# A nanobody against the Prp protease, substitution by substitution

Target, the ribosomal-processing cysteine protease Prp from an unclassified Dehalobacter: MIKVSVSNNGFSVHGHANFKPYGEDIVCSAVSAITQSIANGLYKFCDASYASHEGLLAVYVSNPDDCCKALLFSLRYGLQQIQKEFPEYLSLTEVWDCA

Starting nanobody (VHH): QVQLVESGGGLVQAGGSLRLSCAASGFTIRNYMMRWYRQAPGKEREWVAAISAYGGDAYYADSVKGRFTISRDNAKNTVYLQMNSLKPEDTAVYYCNVDVFENMKTVDEYWGQGTQVTVSA

A model of the two together, with the target as the first chain:
């Protein structure tokens, strides 16, 4: 199970590097590709920082503008497509409210 | 603290219906993918159904597709599993499950204690 959280303030991925059951290899590769692509965009256009915690990789975005939010929303769309194909292997958490 | 409490299990005849509930506390279910699993005696726990964050999409294991419906009521912080056309092989303890992120730094998996569903021939 790959576990991802996405919000206007960045994203985090757990289990991405360490647990690859056979069916999860495809999901792990897809998540890695899209998150790395979005992370590079966030580094270029946003106030973004990388963090690594035990088994968890994250990109945090300070004071996101519309460009940053568009990148994170695009990540959401890509992850939702992976979840539709592999709902057993991807857990997606979404936090878009500032409440 | 995060807590999941399942209810609505019971004894039902084959072909019958049950509706399970999973009441959540300590987090808002709207933001999370919510899942149902089941475990029959002597078997491994298996995935049954899931509903996406914000409740846009529902997913099912092949063995229950067309018979079970997962839904959520975000205002009541509750997830449901409507089980129709029940078969003896659906006999199991049913569990609600979620992964909760804390400030994008940690993620913890939570399970309810389960509710027994027994389908008699």
């Amino acid at each position: 199970m790959i576990k991802v959280s996405v919000s206007n303030n960045g994203f985090s991925v757990h289990g991405h590097a360490n647990f690859k059951p056979y069916g999860e290899d495809i999901v792990c590769s897809a998540v890695s590709a899209i998150t790395q692509s979005i992370a590079n965009g966030l580094y270029k256009f946003c106030d973004a920082s990388y963090a690594s915690h035990e088994g968890l990789l994250a990109v945090y975005v300070s004071n996101p503008d519309d460009c940053c939010k568009a990148l994170l929303f695009s990540l959401r769309y890509g992850l939702q497509q992976i979840q539709k194909e592999f709902p057993e292997y991807l857990s997606l958490t979404e936090v878009w409210d500032c409440a | 603290q995060v807590q999941l409490v399942e209810s609505g299990g019971g004894l039902v005849q084959a072909g019958g219906s049950l509706r399970l509930s999973c009441a959540a506390s300590g987090f808002t279910i709207r933001n999370y993918m919510m899942r149902w699993y089941r475990q029959a005696p002597g078997k491994e726990r298996e995935w049954v159904a899931a509903i996406s964050a914000y409740g846009g999409d529902a997913y099912y294991a092949d063995s229950v597709k067309g018979r079970f419906t997962i839904s959520r009521d975000n205002a009541k912080n509750t997830v449901y599993l409507q089980m129709n056309s029940l078969k003896p092989e659906d006999t199991a303890v049913y569990y609600c499950n979620v992964d909760v992120f804390e400030n994008m730094k940690t993620v913890d998996e939570y399970w309810g204690q389960g509710t027994q569903v027994t389908v008699s021939a």

The site covered target strands around Lys3, Tyr60 and Thr93, plus the helix carrying Gln83 and Lys84. The binder's CDR1 and CDR2 lay along that helix and the C-terminal strand, while CDR3 reached across the N-terminal strands. Numbering is sequential along each chain, with no antibody scheme.

Every structure and outcome here reflects a prediction model's picture of the interface, and none was measured in a lab. Each round modified the baseline, meaning the best design up to that point.

## CDR1 and CDR2 beside the helix

Round 1 tried p.Arg35Ser/p.Ser52Ala. Binder Arg35 rested against target Met1 and hydrogen-bonded to Ser91, while binder Ser52 grazed target Gln83. The result was a large predicted loss, with no reliable placement of the nanobody. Serine probably could not replace arginine's long reach, although the two substitutions were not tested separately.

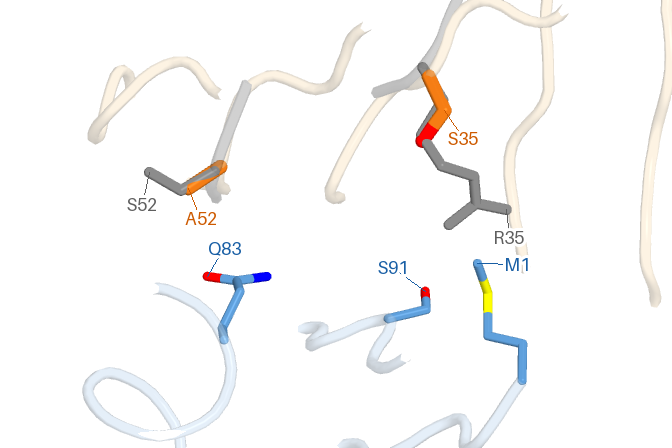
Close-up of p.Arg35Ser/p.Ser52Ala with target Met1, Gln83 and Ser91, showing old side chains in gray, new ones in orange and target residues in blue. The close-ups each come from a single predicted structure, whose polar contacts are dashed; the description keeps to bonds found in a majority of the models.

Round 2 introduced p.Tyr32His/p.Asp57Trp, where the tyrosine lay against target Thr93 and the aspartate skimmed target Lys84. This was predicted to be beneficial and became the baseline. Histidine kept the Thr93 contact, and tryptophan settled against Lys84. An indole can cover the hydrocarbon stem of a lysine, which may have helped, but either substitution could have been responsible.

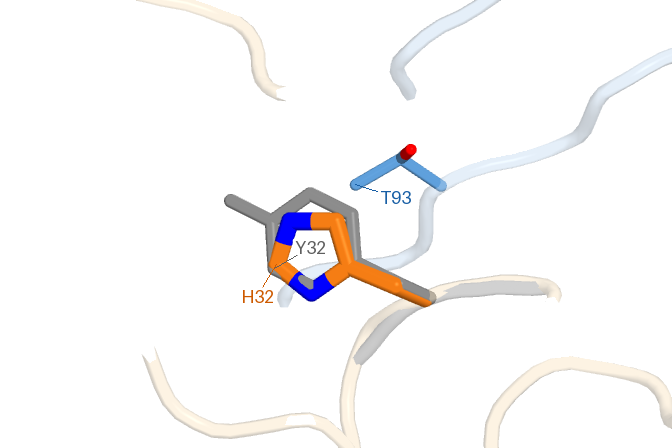
The p.Tyr32His substitution beside target Thr93.

## CDR3 and the strand surface

Round 3 combined p.Tyr54Arg/p.Phe101Ile/p.Asn103Gln. The tyrosine leaned on target Glu94 and Trp96 and bonded to their backbone. The phenylalanine covered target Lys3, Val4, Ser5, Leu56 and Thr93, and the asparagine had a backbone hydrogen bond to target Tyr60. The set was predicted to be strongly deleterious, and no dependable pose emerged. Removing both aromatic rings plausibly cost too much packing surface.

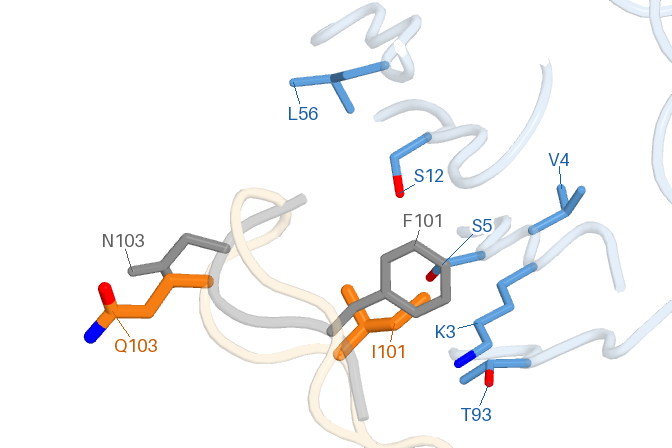
The p.Phe101Ile/p.Asn103Gln pair among target Lys3, Val4, Ser5, Ser12, Leu56 and Thr93.

Round 4 made p.Met33Tyr/p.Met104Leu/p.Thr106Tyr. Binder Met33 touched target Gln83, binder Met104 lay over target Gly10, Phe11, Ser12 and Tyr60, and the threonine just reached target Leu56. A predicted gain followed, and all three were carried forward.

Binder Tyr33 contacted target Gln83, Leu90 and Ser91 and hydrogen-bonded to the Pro87 backbone. The leucine extended its packing to target Ser5 and Val6 and made a backbone hydrogen bond to Ser12. Binder Tyr106 lay against target Lys3 and His14, bonding to the lysine. Elsewhere, binder Asn103 gained hydrogen bonds to target Ser5 and Ser7, binder Arg35 and Asp99 lost theirs to target Ser91, and binder Trp57 left target Lys84. Tyrosine's mix of a broad ring and a polar tip seemed to suit this partly polar surface, though the credit could not be divided.

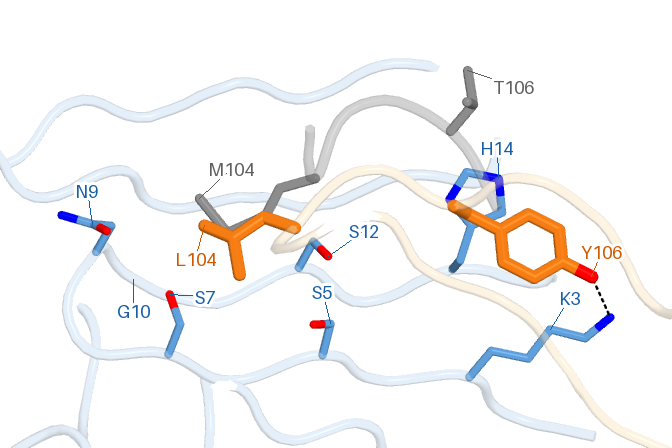
The p.Met104Leu/p.Thr106Tyr pair with target Lys3, Ser5, Ser7, Gly10, Ser12 and His14.

Round 5 tested p.Asp99Asn/p.Phe101Met/p.Tyr106Lys. All three original residues touched target Lys3, the aspartate through a salt bridge. The predicted loss was large. The nanobody adopted another pose, with the methionine on target Tyr50, Ala51 and Tyr60 and the new lysine lacking a stable partner. Removing an acid and adding a base beside Lys3 probably made the original site less attractive.

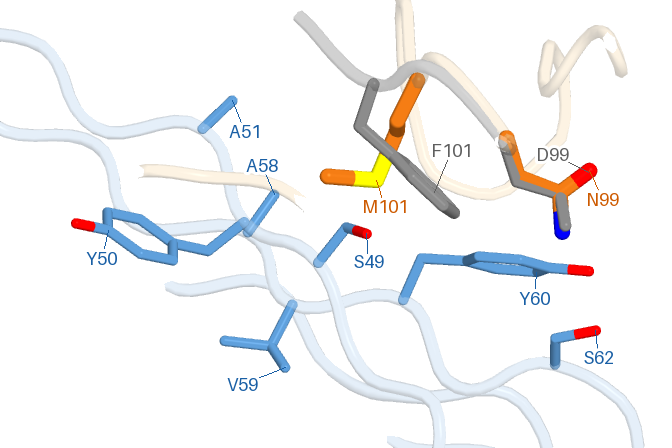
Superimposed binders showing p.Asp99Asn/p.Phe101Met near target Ser49, Tyr50, Ala51, Tyr60 and Ser62.

## The rim and center of the interface

Round 6 brought p.Gly55Asp/p.Lys105Glu, at positions with no consistent target contact. It was predicted to be beneficial, and the pair joined the baseline. The aspartate formed a salt bridge with target Arg76 and a hydrogen bond to Gln80, while the glutamate bonded to target Tyr60. These added polar contacts apparently outweighed the loss of binder Tyr54's bond to the target Glu94 backbone.

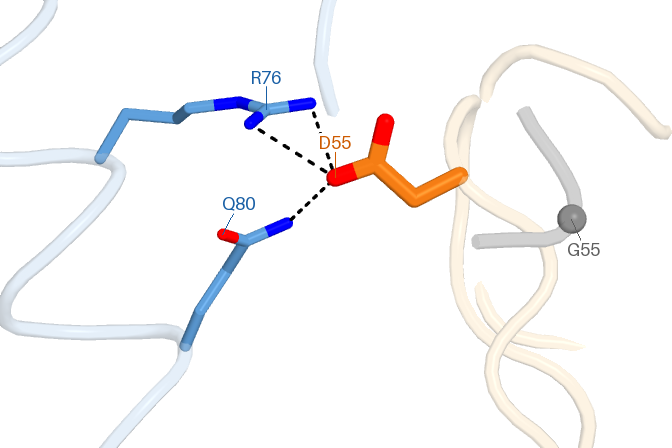
The p.Gly55Asp substitution with target Arg76 and Gln80.

In round 7, p.Tyr33Ser/p.Asp99Ser replaced the ring lying on target Gln83, Leu90 and Ser91 and the acid paired with target Lys3. This was predicted to be strongly deleterious. The binder relocated, leaving its Ser33 by target Asp47 and Ser49 and its Ser99 on target Tyr60. Small, neutral serines presumably supplied neither the surface nor the charge that had favored the earlier orientation.

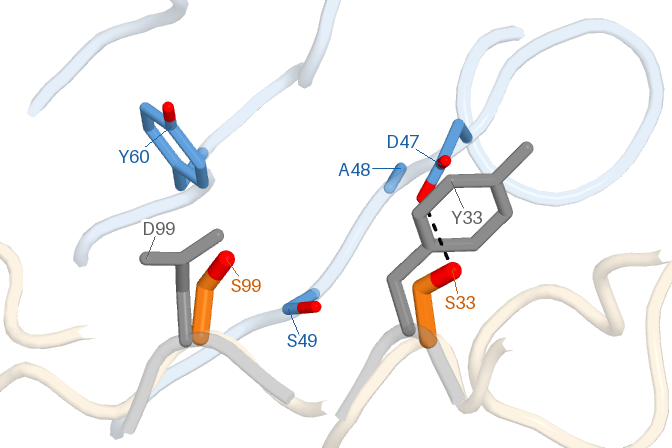
Superimposed binders showing p.Tyr33Ser/p.Asp99Ser with target Asp47, Ala48, Ser49 and Tyr60.

Round 8, p.Tyr33Leu/p.Asn103Asp, changed the same tyrosine along with the asparagine bonded to target Ser5 and Ser7. It gave a predicted loss. Leucine retained only the contact with target Ser91, the aspartate found no lasting partner, and binder Leu104 slipped off target Ser5 and Val6. A few contacts appeared elsewhere, but seemingly did not make up for the poorer fit of both loops.

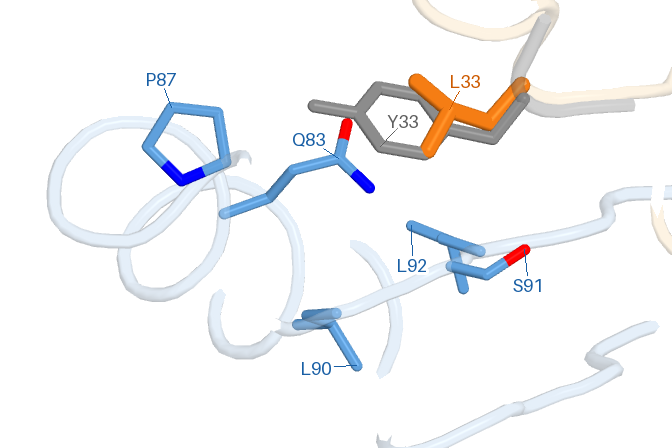
The p.Tyr33Leu substitution among target Gln83, Pro87, Leu90, Ser91 and Leu92.

Round 9 applied p.Tyr59Trp/p.Tyr106Leu. Binder Tyr59 sat on target Gln83, Lys84 and Pro87, and binder Tyr106 on target Lys3 and His14. The pair was predicted to be deleterious. Both replacements kept those neighbors, and binder Glu109 even gained a salt bridge to target Lys3. Leucine's inability to hydrogen-bond to that lysine may have mattered, but the contacts did not clearly explain the result.

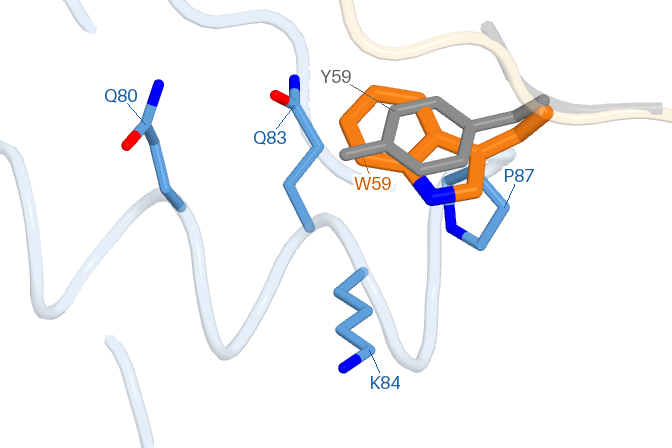
The p.Tyr59Trp substitution beside target Gln80, Gln83, Lys84 and Pro87.

Round 10 used p.Ala53His/p.Asn103Val/p.Tyr106Trp. The alanine abutted target Glu94, the asparagine bonded to target Ser5 and Ser7, and the tyrosine engaged target Lys3 and His14. A large predicted loss resulted. Histidine hydrogen-bonded to Glu94, but valine made no persistent contact and tryptophan only brushed His14. Binder Asn31 and Tyr54 also lost bonds to the target backbone, suggesting that the bulkier histidine displaced its neighbors.

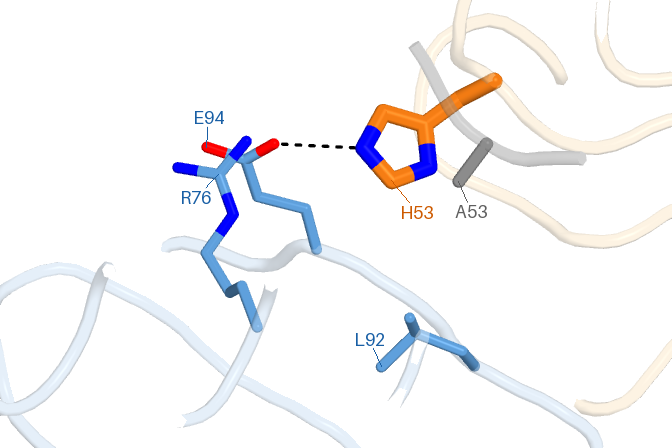
The p.Ala53His substitution with target Arg76, Leu92 and Glu94.

## The charges at target Lys3 and Arg76

Round 11, p.Asp55Glu/p.Asp99Tyr, altered the acids paired with target Arg76 and Lys3, respectively. It was predicted to be highly deleterious. In a different pose, the tyrosine lay on target Tyr60 and Ser62, and the glutamate had no regular partner. Losing the charge near Lys3 was a plausible cause, though the longer acid at binder position 55 may also have fitted poorly.

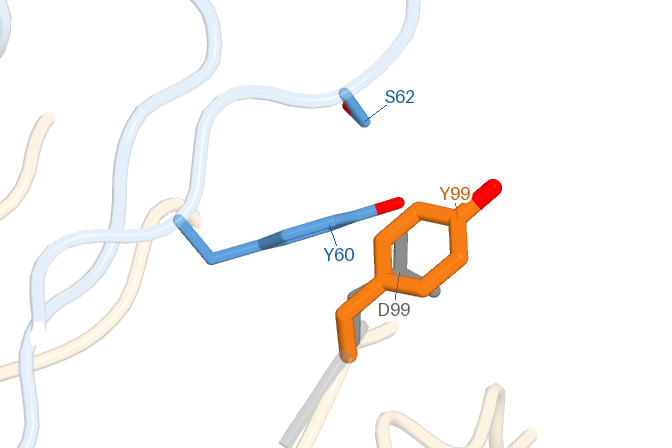
Superimposed binders showing p.Asp99Tyr near target Tyr60 and Ser62.

Round 12 examined p.Tyr54Trp/p.Asp99Arg, replacing the ring on target Glu94 and Trp96 and, again, the partner of target Lys3. The predicted loss was large, and the complex could not be modelled with confidence. Arginine would have put a positive charge next to the lysine, making repulsion a likely explanation.

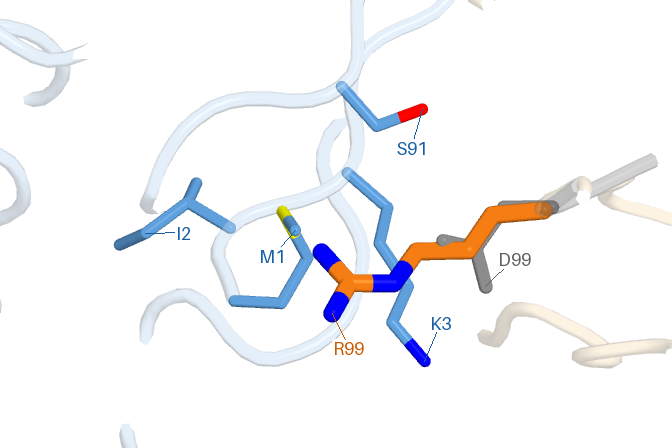
The p.Asp99Arg substitution, overlaid on the baseline pose, with target Met1, Ile2, Lys3 and Ser91.

## Loop contacts along the strands

Round 13 made p.Phe101His/p.Glu105Pro/p.Glu109Asp. The phenylalanine covered target Lys3, Val4, Ser5 and Thr93, binder Glu105 bonded to target Tyr60, and binder Glu109 scarcely met target Lys3. Together they were predicted to be strongly deleterious. Histidine held only Ser5 and Thr93, proline gave up the Tyr60 bond, and the aspartate stayed marginal. Binder Asn103 lost its hydrogen bonds too. A smaller, more polar ring and proline's restricted backbone may have unsettled CDR3.

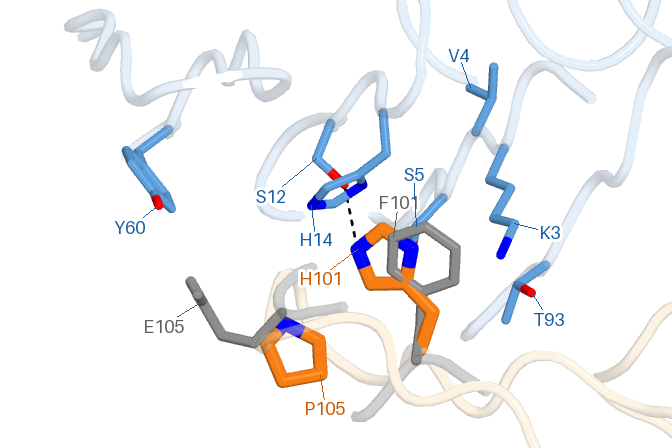
The p.Phe101His/p.Glu105Pro pair with target Lys3, Val4, Ser5, His14, Tyr60 and Thr93.

Round 14 tried p.Arg35Tyr/p.Asp55Asn/p.Leu104Val. The arginine touched target Met1, the aspartate held target Arg76 and Gln80, and the leucine nestled among target Ser5, Val6, Asn9, Gly10, Phe11 and Tyr60. This brought a large predicted loss and no trustworthy pose. Asparagine cannot form a salt bridge, valine is shorter than leucine, and tyrosine is less flexible than arginine, so any of them could have contributed.

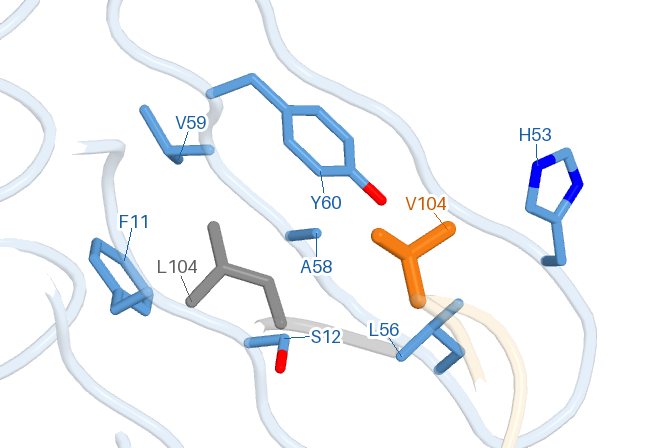
The p.Leu104Val substitution, overlaid on the baseline pose, near target Phe11, Ser12, Val59 and Tyr60.

Round 15 introduced p.Asn31Ile/p.Tyr33Ile, where the asparagine bonded to the backbone of target Glu94 and the tyrosine to that of target Pro87. It was predicted to be highly deleterious. Binder Ile31 kept the main-chain pairing with Glu94, and binder Ile33 still touched target Gln83 and Ser91, but neither side chain could hydrogen-bond. Binder Asp55 also parted from target Arg76 and Gln80. The lost polar contacts probably outweighed those gained by binder Arg35 and Tyr54.

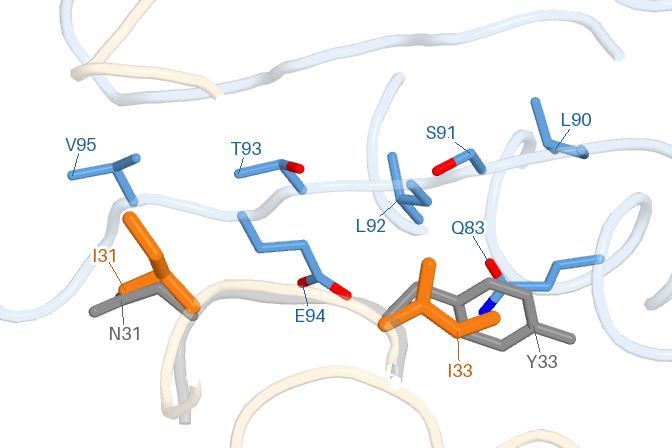
The p.Asn31Ile/p.Tyr33Ile pair with target Gln83 and the stretch from Leu90 to Val95.

Round 16 tested p.Tyr54Trp/p.Asp99Glu, at the ring against target Glu94 and Trp96 and the acid bridging to target Lys3. The change was predicted to be neutral, so the baseline stayed. Tryptophan kept both neighbors, while glutamate touched Lys3 without a salt bridge and bonded to target Ser91. Binder Asn103 lost its hydrogen bonds, so these appeared dispensable here. This variant differed from that of round 12 only at binder position 99, which tied the earlier loss to arginine and suggested that charge mattered more than a particular salt bridge.

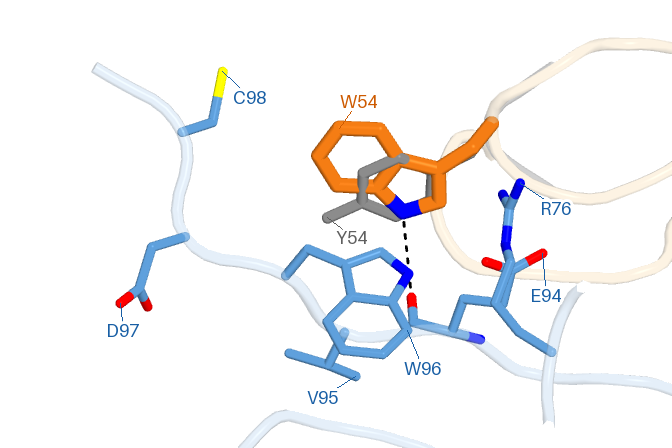
The p.Tyr54Trp substitution with target Arg76, Glu94, Val95 and Trp96.

Round 17 combined p.Tyr59Ile/p.Asp99Tyr/p.Leu104Ser. The tyrosine lay on target Gln83, Lys84 and Pro87, the aspartate paired with target Lys3, and the leucine occupied the patch by target Phe11 and Tyr60. The outcome was a large predicted loss, with the binder's position left uncertain. Giving up a ring, a negative charge and a hydrophobic contact together probably left too little to hold it.

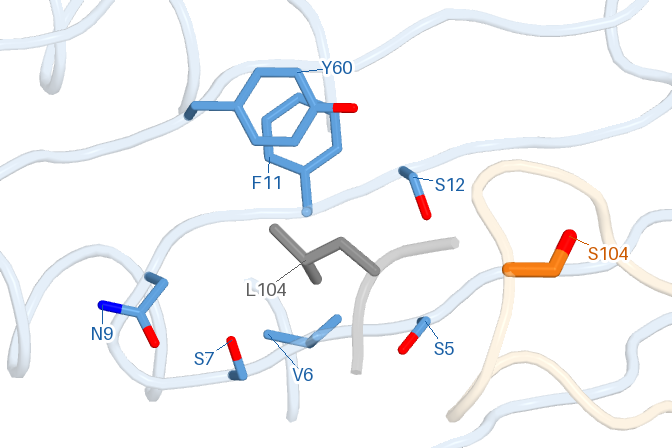
The p.Leu104Ser substitution, overlaid on the baseline pose, among target Ser5, Val6, Asn9, Phe11, Ser12 and Tyr60.

## The whole interface

The best design came from round 6 and was a large predicted gain over the start. It carried p.Tyr32His/p.Met33Tyr/p.Gly55Asp/p.Asp57Trp/p.Met104Leu/p.Lys105Glu/p.Thr106Tyr, and its interface was modelled with confidence.

Final sequence: QVQLVESGGGLVQAGGSLRLSCAASGFTIRNHYMRWYRQAPGKEREWVAAISAYDGWAYYADSVKGRFTISRDNAKNTVYLQMNSLKPEDTAVYYCNVDVFENLEYVDEYWGQGTQVTVSA

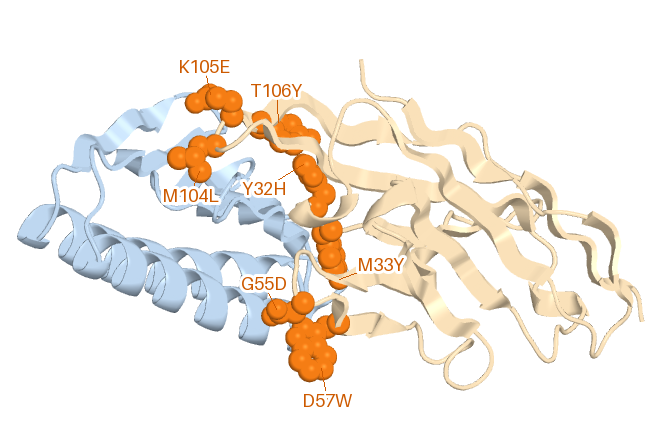
The final complex, with the target in pale blue, the binder in pale orange and side chains that differ from the start as orange spheres.

Because substitutions always came in groups, most preferences at single positions remain inferences. The clearest thing the predictions favored was an acid, aspartate or glutamate, at binder position 99 facing target Lys3. Around that lysine they favored the binder's aromatic Phe101 and Tyr106. Elsewhere in CDR3, they favored leucine at 104 by target Phe11 and Tyr60, flanked by the binder's hydrogen-bonding Asn103 and Glu105.

In CDR1 and CDR2, the predictions favored asparagine at 31 and tyrosine at 33 for bonding to the target backbone, arginine at 35 against target Met1, aromatic rings at 54 and 59, and aspartate at 55 facing target Arg76.

They disfavored combinations that put a neutral or positive residue at binder position 99, made 33 small or aliphatic, shortened 104, replaced the phenylalanine at 101, added bulk at 53 or placed proline at 105.